The surface this binder covers is a helical face near the C-terminal end of a UBA domain-containing protein from Endopterygota, together with the short tail that follows it. UBA domains are best known for binding ubiquitin, and the sequence used here may be one domain of a longer protein. The structures are computed, and the outcomes come from predicted interface scores, not from measured affinities.

Target: MAATSSSVPKISNNVNATITNTQNILPSDKFSEADIREITALGFSREQVIFELRRFNGDKTQATAALFAKSLTF

The binder is an antibody Fv, with a heavy chain (HC) and a light chain (LC). Residues are numbered sequentially along each chain, so the numbers do not follow antibody schemes.

Starting design: VH: EVKLEESGAELVRPGASVTLSCAASGYTYPVNIIHWVKQPPVGGLEWIGTLDIDDGERAYNQNFKGRATLTADKSSSTAYMELRSLTSEDSAVYYCTRPSLKREGLRFYLENQYWGQGTSVTVSS VL: DIQMTQSPSSLSASLGGKVTITCQSSQDISDKLGWYQHKPGKGPRLLIHYASNLLPDIPSRFSGSGSGRDYSFSISNLEPEDTATYYCLQHYRSPPTFGAGTKLELK

The predicted pose of the binder on its target:
């Protein structure tokens, strides 16, 4: 299943199975299912993890720091 | 010692704008997220908005959308909040606050949440 | 917006005693709740995050508990410096929202 790397999912539906952005890895992504699993094991949803990994071009340390910063306070 | 120093008290007229500043010193960065909070003279605390300086992401409380703008100067470690079209209901103390994190292995833990001393804004005709 | 109903609005207690403050959210907030102490002339101070986790350097006489929609905050062995207003804050869903506060005074 493919989705655009920069799109934000719309609520209505995903019938196109196109580029739904934070549920599936895209060809342009610089991270793997293993990278996602490592971070979801820390207590974050797959959607959150993909969003941040994509924003940081696969940099797990930066993505993880952002996830914790956004979840620990406001 | 980490300090968040907020700008001095403001006395302004209705309809004007004000820009408040929040300068960090002694701050050890792993993240660069800043929140702004309003405390009216009577009542509790209200979140205004959040700025993530590193990715430029901003979020605003709907009550302030269109009137508040959050910016920052990363080189001086200073955040700014502009609040426009002021009314007497904007008279309040305004705080900035920033988290700090500590890395341990693959995890980050909240080390502290630092707050400025507050900036008093008085809007009167 | 998620409403935070905090009780009581004020209370008075004796040194060495114990007090408990509650917050109820209008929906499940999955433990994404903090407790703040606020003294006049100072910025708020975060004491507890994720419902029950004390920040470093916060005395263990402060505690938090609860889950779902119902959360409690307690101070044991009350000291004079505990005179303050206490707030809960949910950060589960934007906008983050505070309870109305509890003013604590020591006799």
């Amino acid at each position: 299943m493919a989705a655009t790397s920069s799109s934000v999912p719309k609520i209505s539906n995903n019938v196109n199975a196109t580029i739904t952005n934070t549920q599936n890895i895209l060809p342009s992504d610089k991270f793997s299912e293993a990278d996602i699993r490592e971070i979801t094991a820390l207590g974050f949803s797959r959607e959150q993890v993909i969003f941040e990994l994509r924003r940081f071009n696969g940099d797990k340390t930066q993505a993880t720091a952002a996830l914790f910063a956004k979840s620990l306070t406001f | 010692e980490v300090k968040l120093e907020e700008s001095g008290a403001e006395l302004v007229r209705p309809g004007a704008s004000v820009t408040l500043s929040c300068a960090a010193s002694g701050y050890t960065y792993p993240v660069n997220i800043i929140h702004w909070v309003k405390q009216p003279p009577v009542g509790g605390l209200e979140w205004i908005g959040t700025l993530d300086i590193d990715d430029g992401e901003r979020a605003y409380n709907q009550n302030f959308k269109g009137r508040a703008t959050l910016t920052a100067d990363k080189s001086s470690s200073t955040a700014y909040m502009e609040l426009r079209s002021l009314t007497s209901e904007d008279s309040a103390v305004y705080y900035c606050t920033r988290p700090s994190l500590k890395r341990e292995g693959l995890r980050f833990y909240l080390e502290n949440q630092y707050w400025g001393q507050g900036t008093s804004v008085t809007v009167s005709s | 917006d998620i409403q935070m109903t905090q009780s009581p609005s004020s209370l008075s207690a004796s040194l060495g005693g114990k007090v408990t403050i509650t917050c109820q959210s209008s929906q499940d907030i999955s433990d994404k709740l903090g407790w703040y102490q606020h003294k006049p002339g100072k910025g708020p101070r975060l004491l507890i995050h994720y419902a029950s986790n004390l920040l470093p350097d916060i005395p263990s006489r402060f505690s938090g508990s609860g889950s779902g929609r119902d959360y409690s905050f307690s101070i044991s062995n009350l000291e004079p410096e505990d005179t303050a207003t206490y707030y809960c804050l949910q950060h589960y869903r934007s906008p983050p929202t505070f309870g109305a506060g509890t003013k604590l005074e020591l006799k």

In the starting model the target's tail residue Phe74 sits among HC His35, Val37, Trp47, Thr97 and Trp115 and LC Leu89, His91, Pro96 and Phe98. CDR-H3 lies along the helices, with HC Phe108 against the target's Thr64, Ala65 and Phe68. CDR-H2 faces the basic target residues Arg55 and Lys70.

Round one pairs HC aspartate 55 to serine, in CDR-H2, with HC proline 99 to leucine, in CDR-H3. Asp55 forms salt bridges with the target's Arg55 and Lys70, while Pro99 only grazes Thr73. Basically, the pair is predicted to push binding upward, and both edits are carried forward. Ser55 now hydrogen-bonds to Arg55 and rests on Arg55 and Phe56; Leu99 reaches Ala69 and Thr73. The larger nonpolar surface of leucine may help, but the two effects cannot be separated.

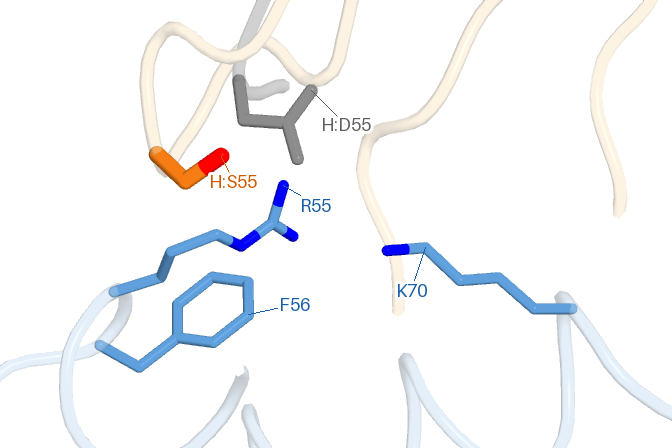
HC aspartate 55 to serine near target Arg55, Phe56 and Lys70, with the old side chain gray, the new one orange and the target blue. In every panel, a dashed line is a polar contact in that particular model; the text goes by what most predictions agree on, which may be fewer bonds.

Round two combines HC arginine 107 to lysine and HC leucine 110 to valine, both in CDR-H3. Arg107 lies against the target's Leu42 and Phe68, and Leu110 against Leu72. One would expect the double variant, compared with the running best, to bind the target far more weakly, so it is dropped. Lys107 keeps Leu42 but loses Phe68, Val110 still meets Leu72, and Ser55 loses its hydrogen bond to Arg55. Lysine lacks arginine's flat head group, which may suit an aromatic neighbor better.

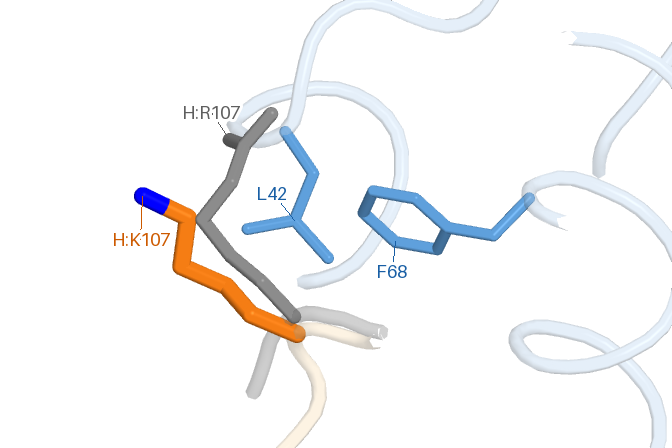
HC arginine 107 to lysine beside target Leu42 and Phe68.

Round three joins HC serine 55 to asparagine and HC leucine 99 to alanine. Ser55 hydrogen-bonds to Arg55 and touches Phe56; Leu99 covers Ala69 and Thr73. Against the running best, the double variant is predicted to lose on affinity, and it is set aside. The pose shifts. Asn55 keeps the hydrogen bond but not the packing, and Ala99 keeps only Thr73. Alanine's smaller side chain probably buries less surface, though asparagine may share the blame.

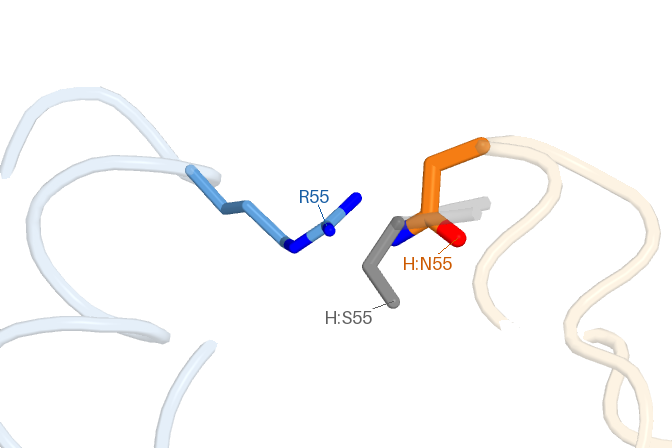
HC serine 55 to asparagine next to target Arg55.

Round four makes one edit, HC threonine 97 to isoleucine, at the base of CDR-H3, where Thr97 contacts the target's Phe74. Re: threonine 97 to isoleucine on this binder — it is predicted to bind the target more loosely, and threonine stays. Ile97 still contacts Phe74, but the pose shifts, and Ser55 and Glu57 give up contacts around Arg55 and Phe56. The bulkier side chain may be crowding the space around the tail.

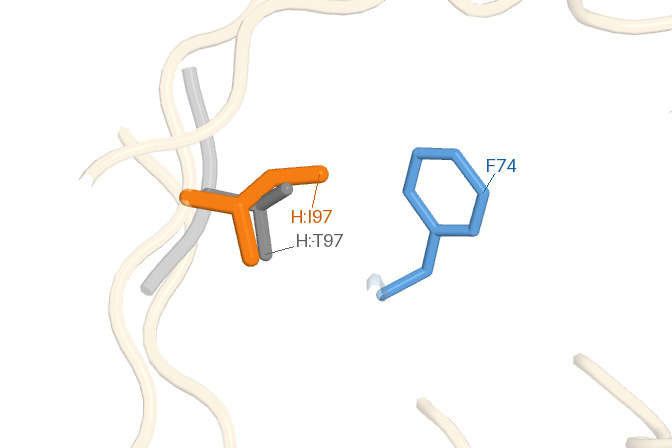
HC threonine 97 to isoleucine near target Phe74.

Round five makes HC glutamine 113 to glutamate, late in CDR-H3. Gln113 makes only marginal contact with the target's Phe74. When the edit is applied, predicted contact with the target should strengthen, and glutamate is carried forward. Glu113 hydrogen-bonds to Thr73, while Ser55 loses its hydrogen bond to Arg55 and Leu110 its contact with Leu72. The new polar contact beside the tail plausibly outweighs those losses.

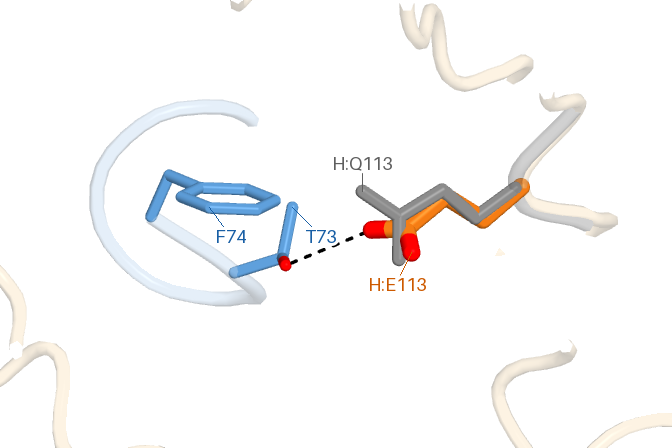
HC glutamine 113 to glutamate near target Thr73 and Phe74.

Round six pairs HC tyrosine 109 to lysine, in CDR-H3, with LC leucine 89 to valine, in CDR-L3. Tyr109 lies at the edge of the target's Leu72, and LC Leu89 rests against Phe74. Basically, the pair is predicted to push binding upward, and both edits are carried forward. Lys109 remains marginal, and Val89 nearly loses Phe74, so the edited residues' own contacts do not explain the gain. In CDR-H1, though, Tyr29 now reaches Gln62 and Pro30 reaches Thr61 and Gln62, which may contribute.

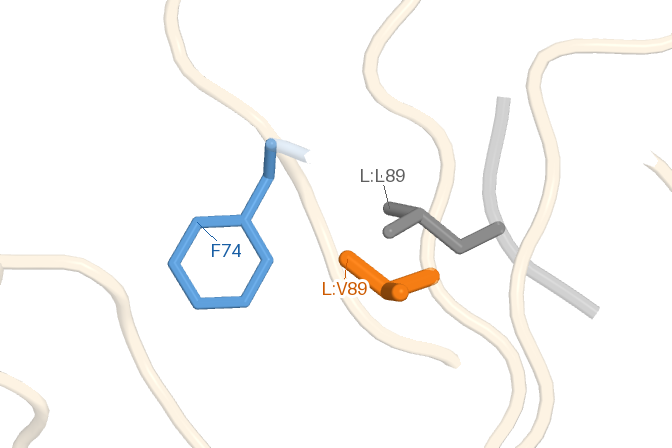
LC leucine 89 to valine beside target Phe74.

Round seven makes HC arginine 103 to tyrosine, in CDR-H3, where Arg103 hydrogen-bonds to the target's Thr61. One would expect the tyrosine variant, compared with the running best, to bind the target far more weakly, and arginine stays. Tyr103 still lies against Thr61, but the hydrogen bond is gone. Losing that polar contact is a likely part of the cost.

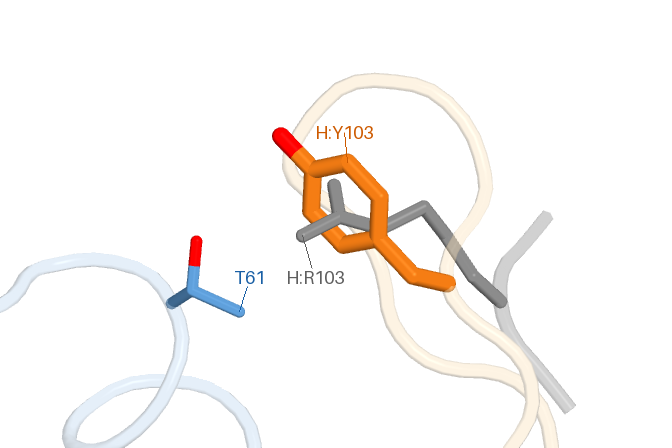
HC arginine 103 to tyrosine at target Thr61.

Round eight joins HC glycine 56 to glutamate, in CDR-H2, and LC tyrosine 50 to lysine, in CDR-L2. The backbone of Gly56 hydrogen-bonds to the target's Arg55, and LC Tyr50 just reaches Ser71. Against the running best, the double variant is predicted to tie on affinity, so it is not carried forward. Glu56 keeps the backbone hydrogen bond, Lys50 has no lasting contact, and LC Lys32 now hydrogen-bonds to the backbone of Ser71. A contact made by the backbone can survive a change of side chain, which may be why so little changes.

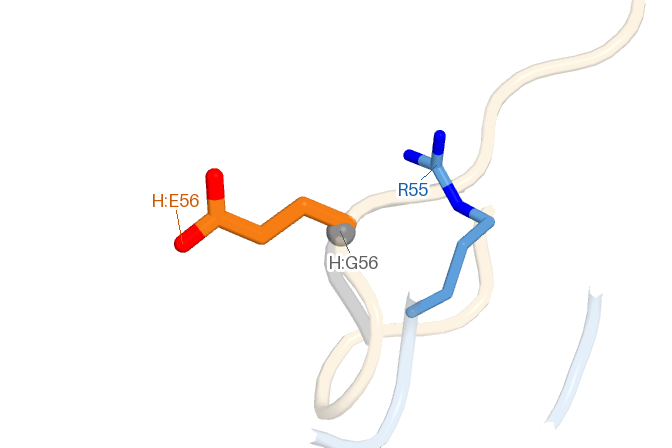
HC glycine 56 to glutamate near target Arg55.

Round nine combines HC arginine 103 to glycine and HC phenylalanine 108 to tyrosine. Arg103 hydrogen-bonds to Thr61, and Phe108 covers Thr64, Ala65 and Phe68. Re: this pair on this binder — it is predicted to bind the target far more loosely, and it is dropped. The pose shifts; Gly103 grazes Thr61 and Ala65, Tyr108 keeps only Phe68, and Tyr29 and Pro30 lose Gln62. Glycine has no side chain to replace arginine's hydrogen bond, though the tyrosine may also contribute.

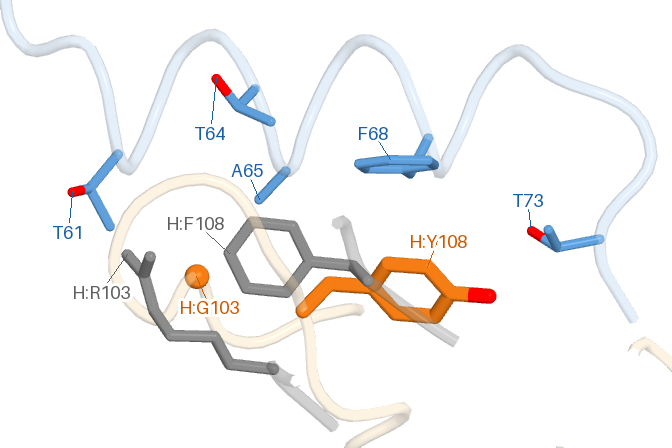
HC arginine 103 to glycine and phenylalanine 108 to tyrosine, with target Thr61, Thr64, Ala65 and Phe68.

Round ten pairs HC histidine 35 to leucine, in CDR-H1, with HC glycine 56 to glutamate. His35 contacts Phe74 and hydrogen-bonds to its backbone; Gly56 makes its backbone hydrogen bond to Arg55. When both edits are applied, predicted contact with the target should weaken greatly, and neither is kept. The pose shifts, Leu35 touches Thr73 instead of Phe74, and Glu56 has no steady contact. Leucine's side chain cannot hydrogen-bond, a likely factor, but the round does not isolate it.

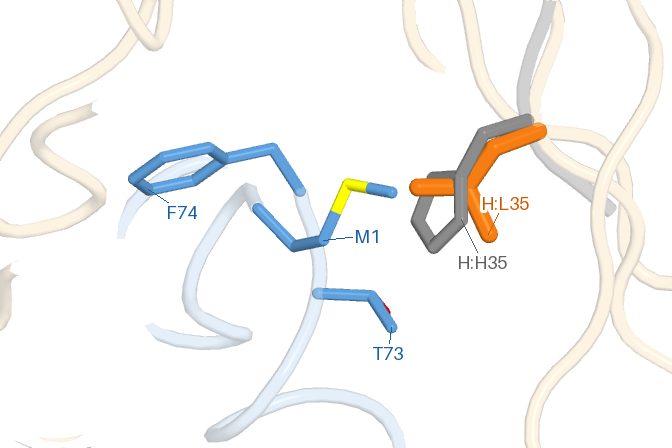
HC histidine 35 to leucine near target Thr73 and Phe74.

Round eleven makes HC leucine 110 to isoleucine, in CDR-H3, where Leu110 is only in light contact with Leu72 and Thr73. Basically, leucine 110 to isoleucine is predicted to push binding sharply downward, and leucine stays. Ile110 actually sits more firmly on Leu72, so its own contacts do not explain the result. Tyr29 and Pro30 lose Thr61 and Gln62, which may matter more.

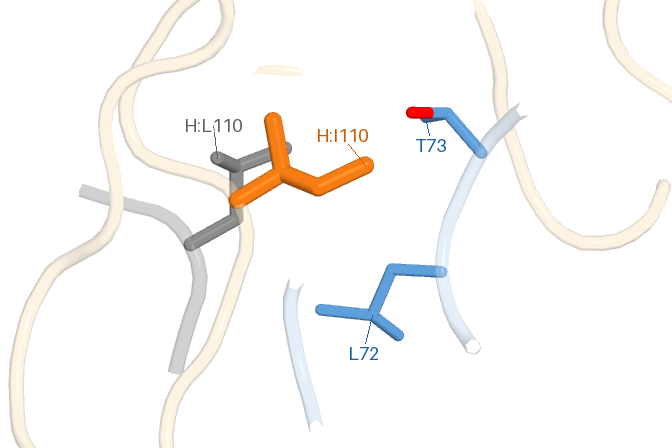
HC leucine 110 to isoleucine beside target Leu72 and Thr73.

Round twelve returns to that position with HC leucine 110 to methionine, starting from the same light contacts. One would expect the methionine variant, compared with the running best, to bind the target more weakly, and leucine stays. Met110 rests on both Leu72 and Thr73, yet Tyr29 and Pro30 lose Gln62. Once more, added local contact does not account for the result.

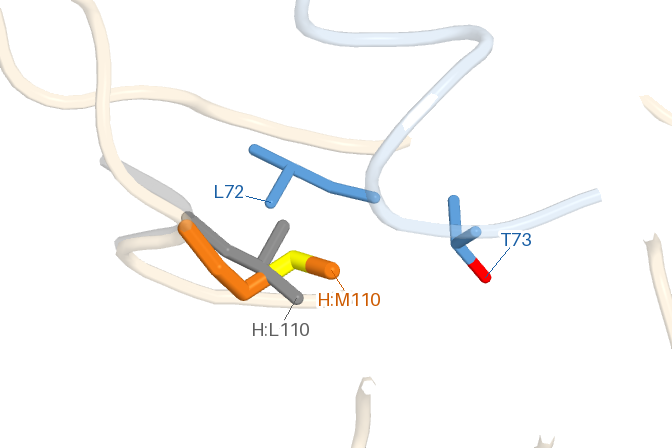
HC leucine 110 to methionine beside target Leu72 and Thr73.

Round thirteen makes HC aspartate 54 to histidine, in CDR-H2, where Asp54 hydrogen-bonds to the target's Gln62. Against the running best, the histidine variant is predicted to lose on affinity, and aspartate stays. His54 turns to Phe56, Pro30 loses Thr61 and Gln62, and Arg107 loses its hydrogen bond to the backbone of Leu42. The new aromatic contact apparently does not make up for the lost polar ones.

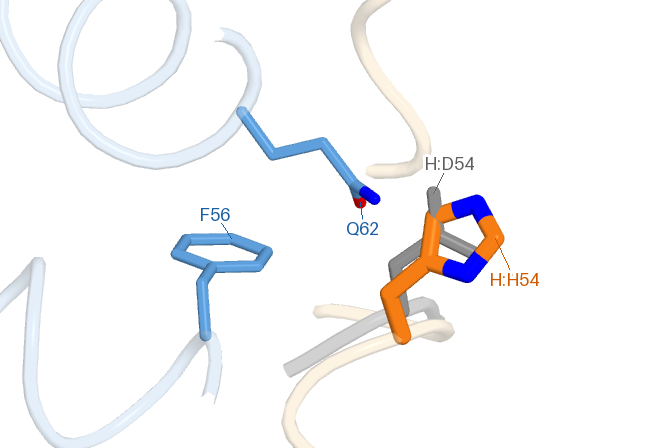
HC aspartate 54 to histidine near target Phe56 and Gln62.

Round fourteen makes HC serine 55 to aspartate, putting back the starting residue. Ser55 rests against Arg55 and Phe56. Re: serine 55 to aspartate on this binder — it is predicted to bind the target far more loosely, and serine stays. Asp55 and Asp52 both form salt bridges with Arg55, but the packing of residue 55 is lost, as are the contacts of Tyr29 and Pro30 with Thr61 and Gln62. Charge pairing alone seems not to repay those losses.

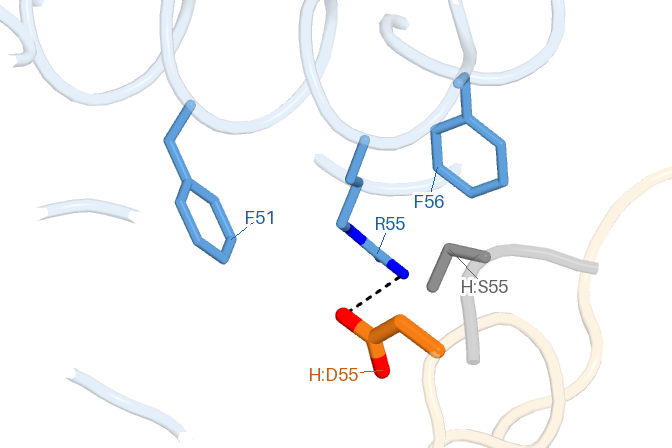
HC serine 55 to aspartate near target Arg55 and Phe56.

Round fifteen joins HC serine 55 to lysine and HC arginine 58 to lysine, both in CDR-H2. Ser55 rests against Arg55 and Phe56, while Arg58 has no steady target contact. When both edits are applied, predicted contact with the target should weaken greatly, and neither is kept. Lys55 hydrogen-bonds to the backbone of Arg55 and touches Phe56; Lys58 still contacts nothing steadily. Elsewhere, His35 and Asp54 lose their hydrogen bonds. Placing lysine's positive charge near Arg55 is probably unfavorable.

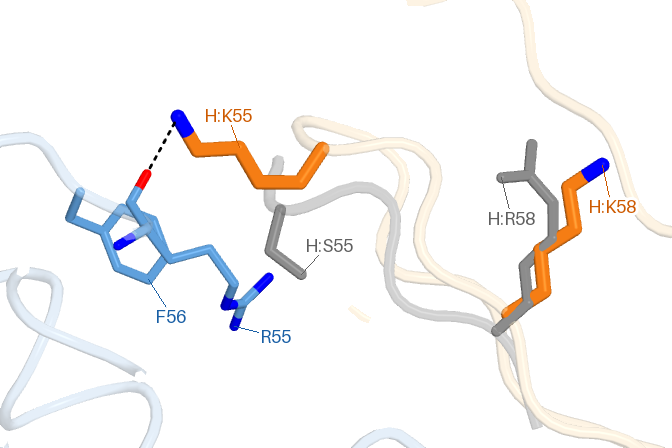
HC serine 55 to lysine and arginine 58 to lysine, with target Arg55 and Phe56.

Round sixteen pairs HC leucine 99 to methionine with HC leucine 101 to isoleucine, both in CDR-H3. Leu99 lies on Ala69, and Leu101 on Ala65 and Ala69. Basically, the pair is predicted to push binding sharply downward, and both leucines stay. The pose shifts; Met99 touches Ala69 and Thr73, but Ile101 keeps only Ala65, and His35 loses its hydrogen bond to the backbone of Phe74. Isoleucine's different shape may fit the alanines less well, though methionine could share the effect.

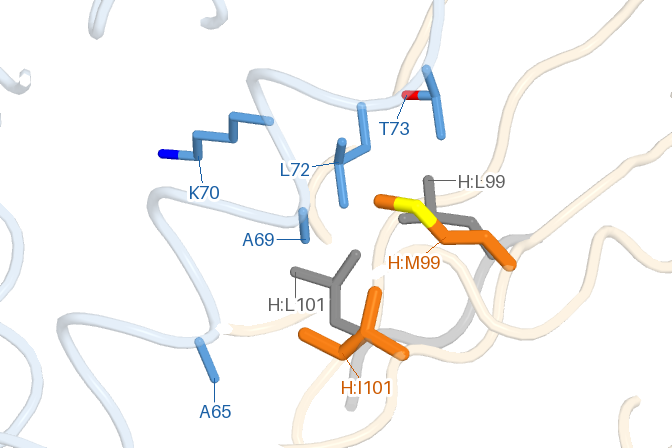
HC leucine 99 to methionine and leucine 101 to isoleucine, with target Ala65, Ala69 and Thr73.

Round seventeen makes HC phenylalanine 108 to arginine, where Phe108 covers Thr64, Ala65 and Phe68. One would expect the arginine variant, compared with the running best, to bind the target far more weakly, and phenylalanine stays. The model settles on no dependable arrangement, so there are no new contacts to read. A charged side chain is probably a poor match for this largely nonpolar patch.

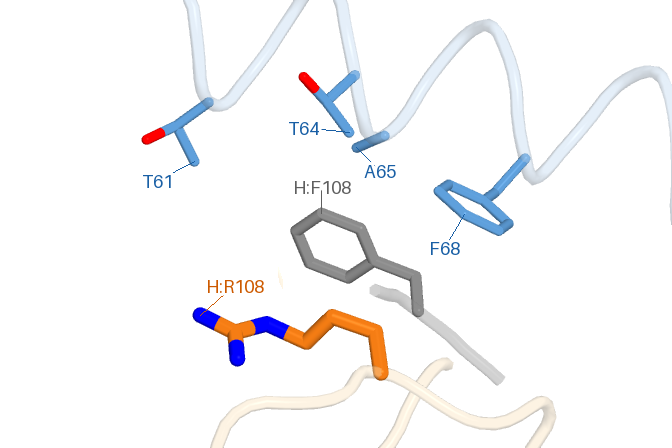
HC phenylalanine 108 to arginine near target Thr61, Thr64, Ala65 and Phe68.

The overall best is therefore the design from round six, predicted to bind far better than the start. It carries HC Ser55, Leu99, Lys109 and Glu113 and LC Val89.

Final design: VH: EVKLEESGAELVRPGASVTLSCAASGYTYPVNIIHWVKQPPVGGLEWIGTLDIDSGERAYNQNFKGRATLTADKSSSTAYMELRSLTSEDSAVYYCTRLSLKREGLRFKLENEYWGQGTSVTVSS VL: DIQMTQSPSSLSASLGGKVTITCQSSQDISDKLGWYQHKPGKGPRLLIHYASNLLPDIPSRFSGSGSGRDYSFSISNLEPEDTATYYCVQHYRSPPTFGAGTKLELK

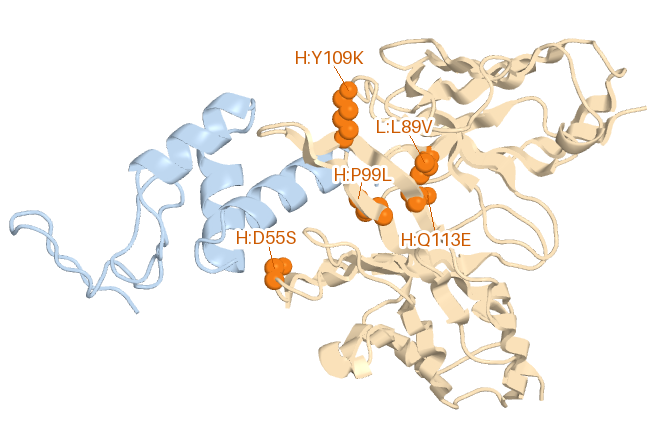
The whole final complex, target pale blue and binder pale orange, with the side chains that differ from the start as orange spheres.

What this target wants, as far as the predictions show, is a binder that encloses its tail and lies closely along its helices. Around Phe74, they favor HC His35, Val37, Trp47 and Trp115 with LC Tyr36, His91 and Pro96, an aromatic and nonpolar setting with some hydrogen bonding. Isoleucine at HC 97 is disfavored, and so is leucine at HC 35, though only alongside another edit. Glutamate at HC 113 is favored on its own evidence.

Along the helices, the predictions favor a large nonpolar aromatic at HC 108, where arginine fares very badly; tyrosine was tried only with a second edit. They favor arginine at HC 103, leucine at HC 110 over isoleucine or methionine, and, less certainly, leucine at HC 99 and 101 and arginine at HC 107.

Near Arg55, they favor a small serine at HC 55 over aspartate, even though aspartate offers a salt bridge; the cases against asparagine and lysine are less clean. Aspartate at HC 54, facing Gln62, is favored over histidine. HC 56 gives a mixed picture, since glutamate is tolerated in one pairing and part of a large loss in another. The benefit of HC Lys109 and LC Val89 is known only for the two together.

The broader caution is that an added contact at the edited residue is not enough. Several variants gain one and are still predicted to bind more weakly, often as CDR-H1 loses its hold on Thr61 and Gln62.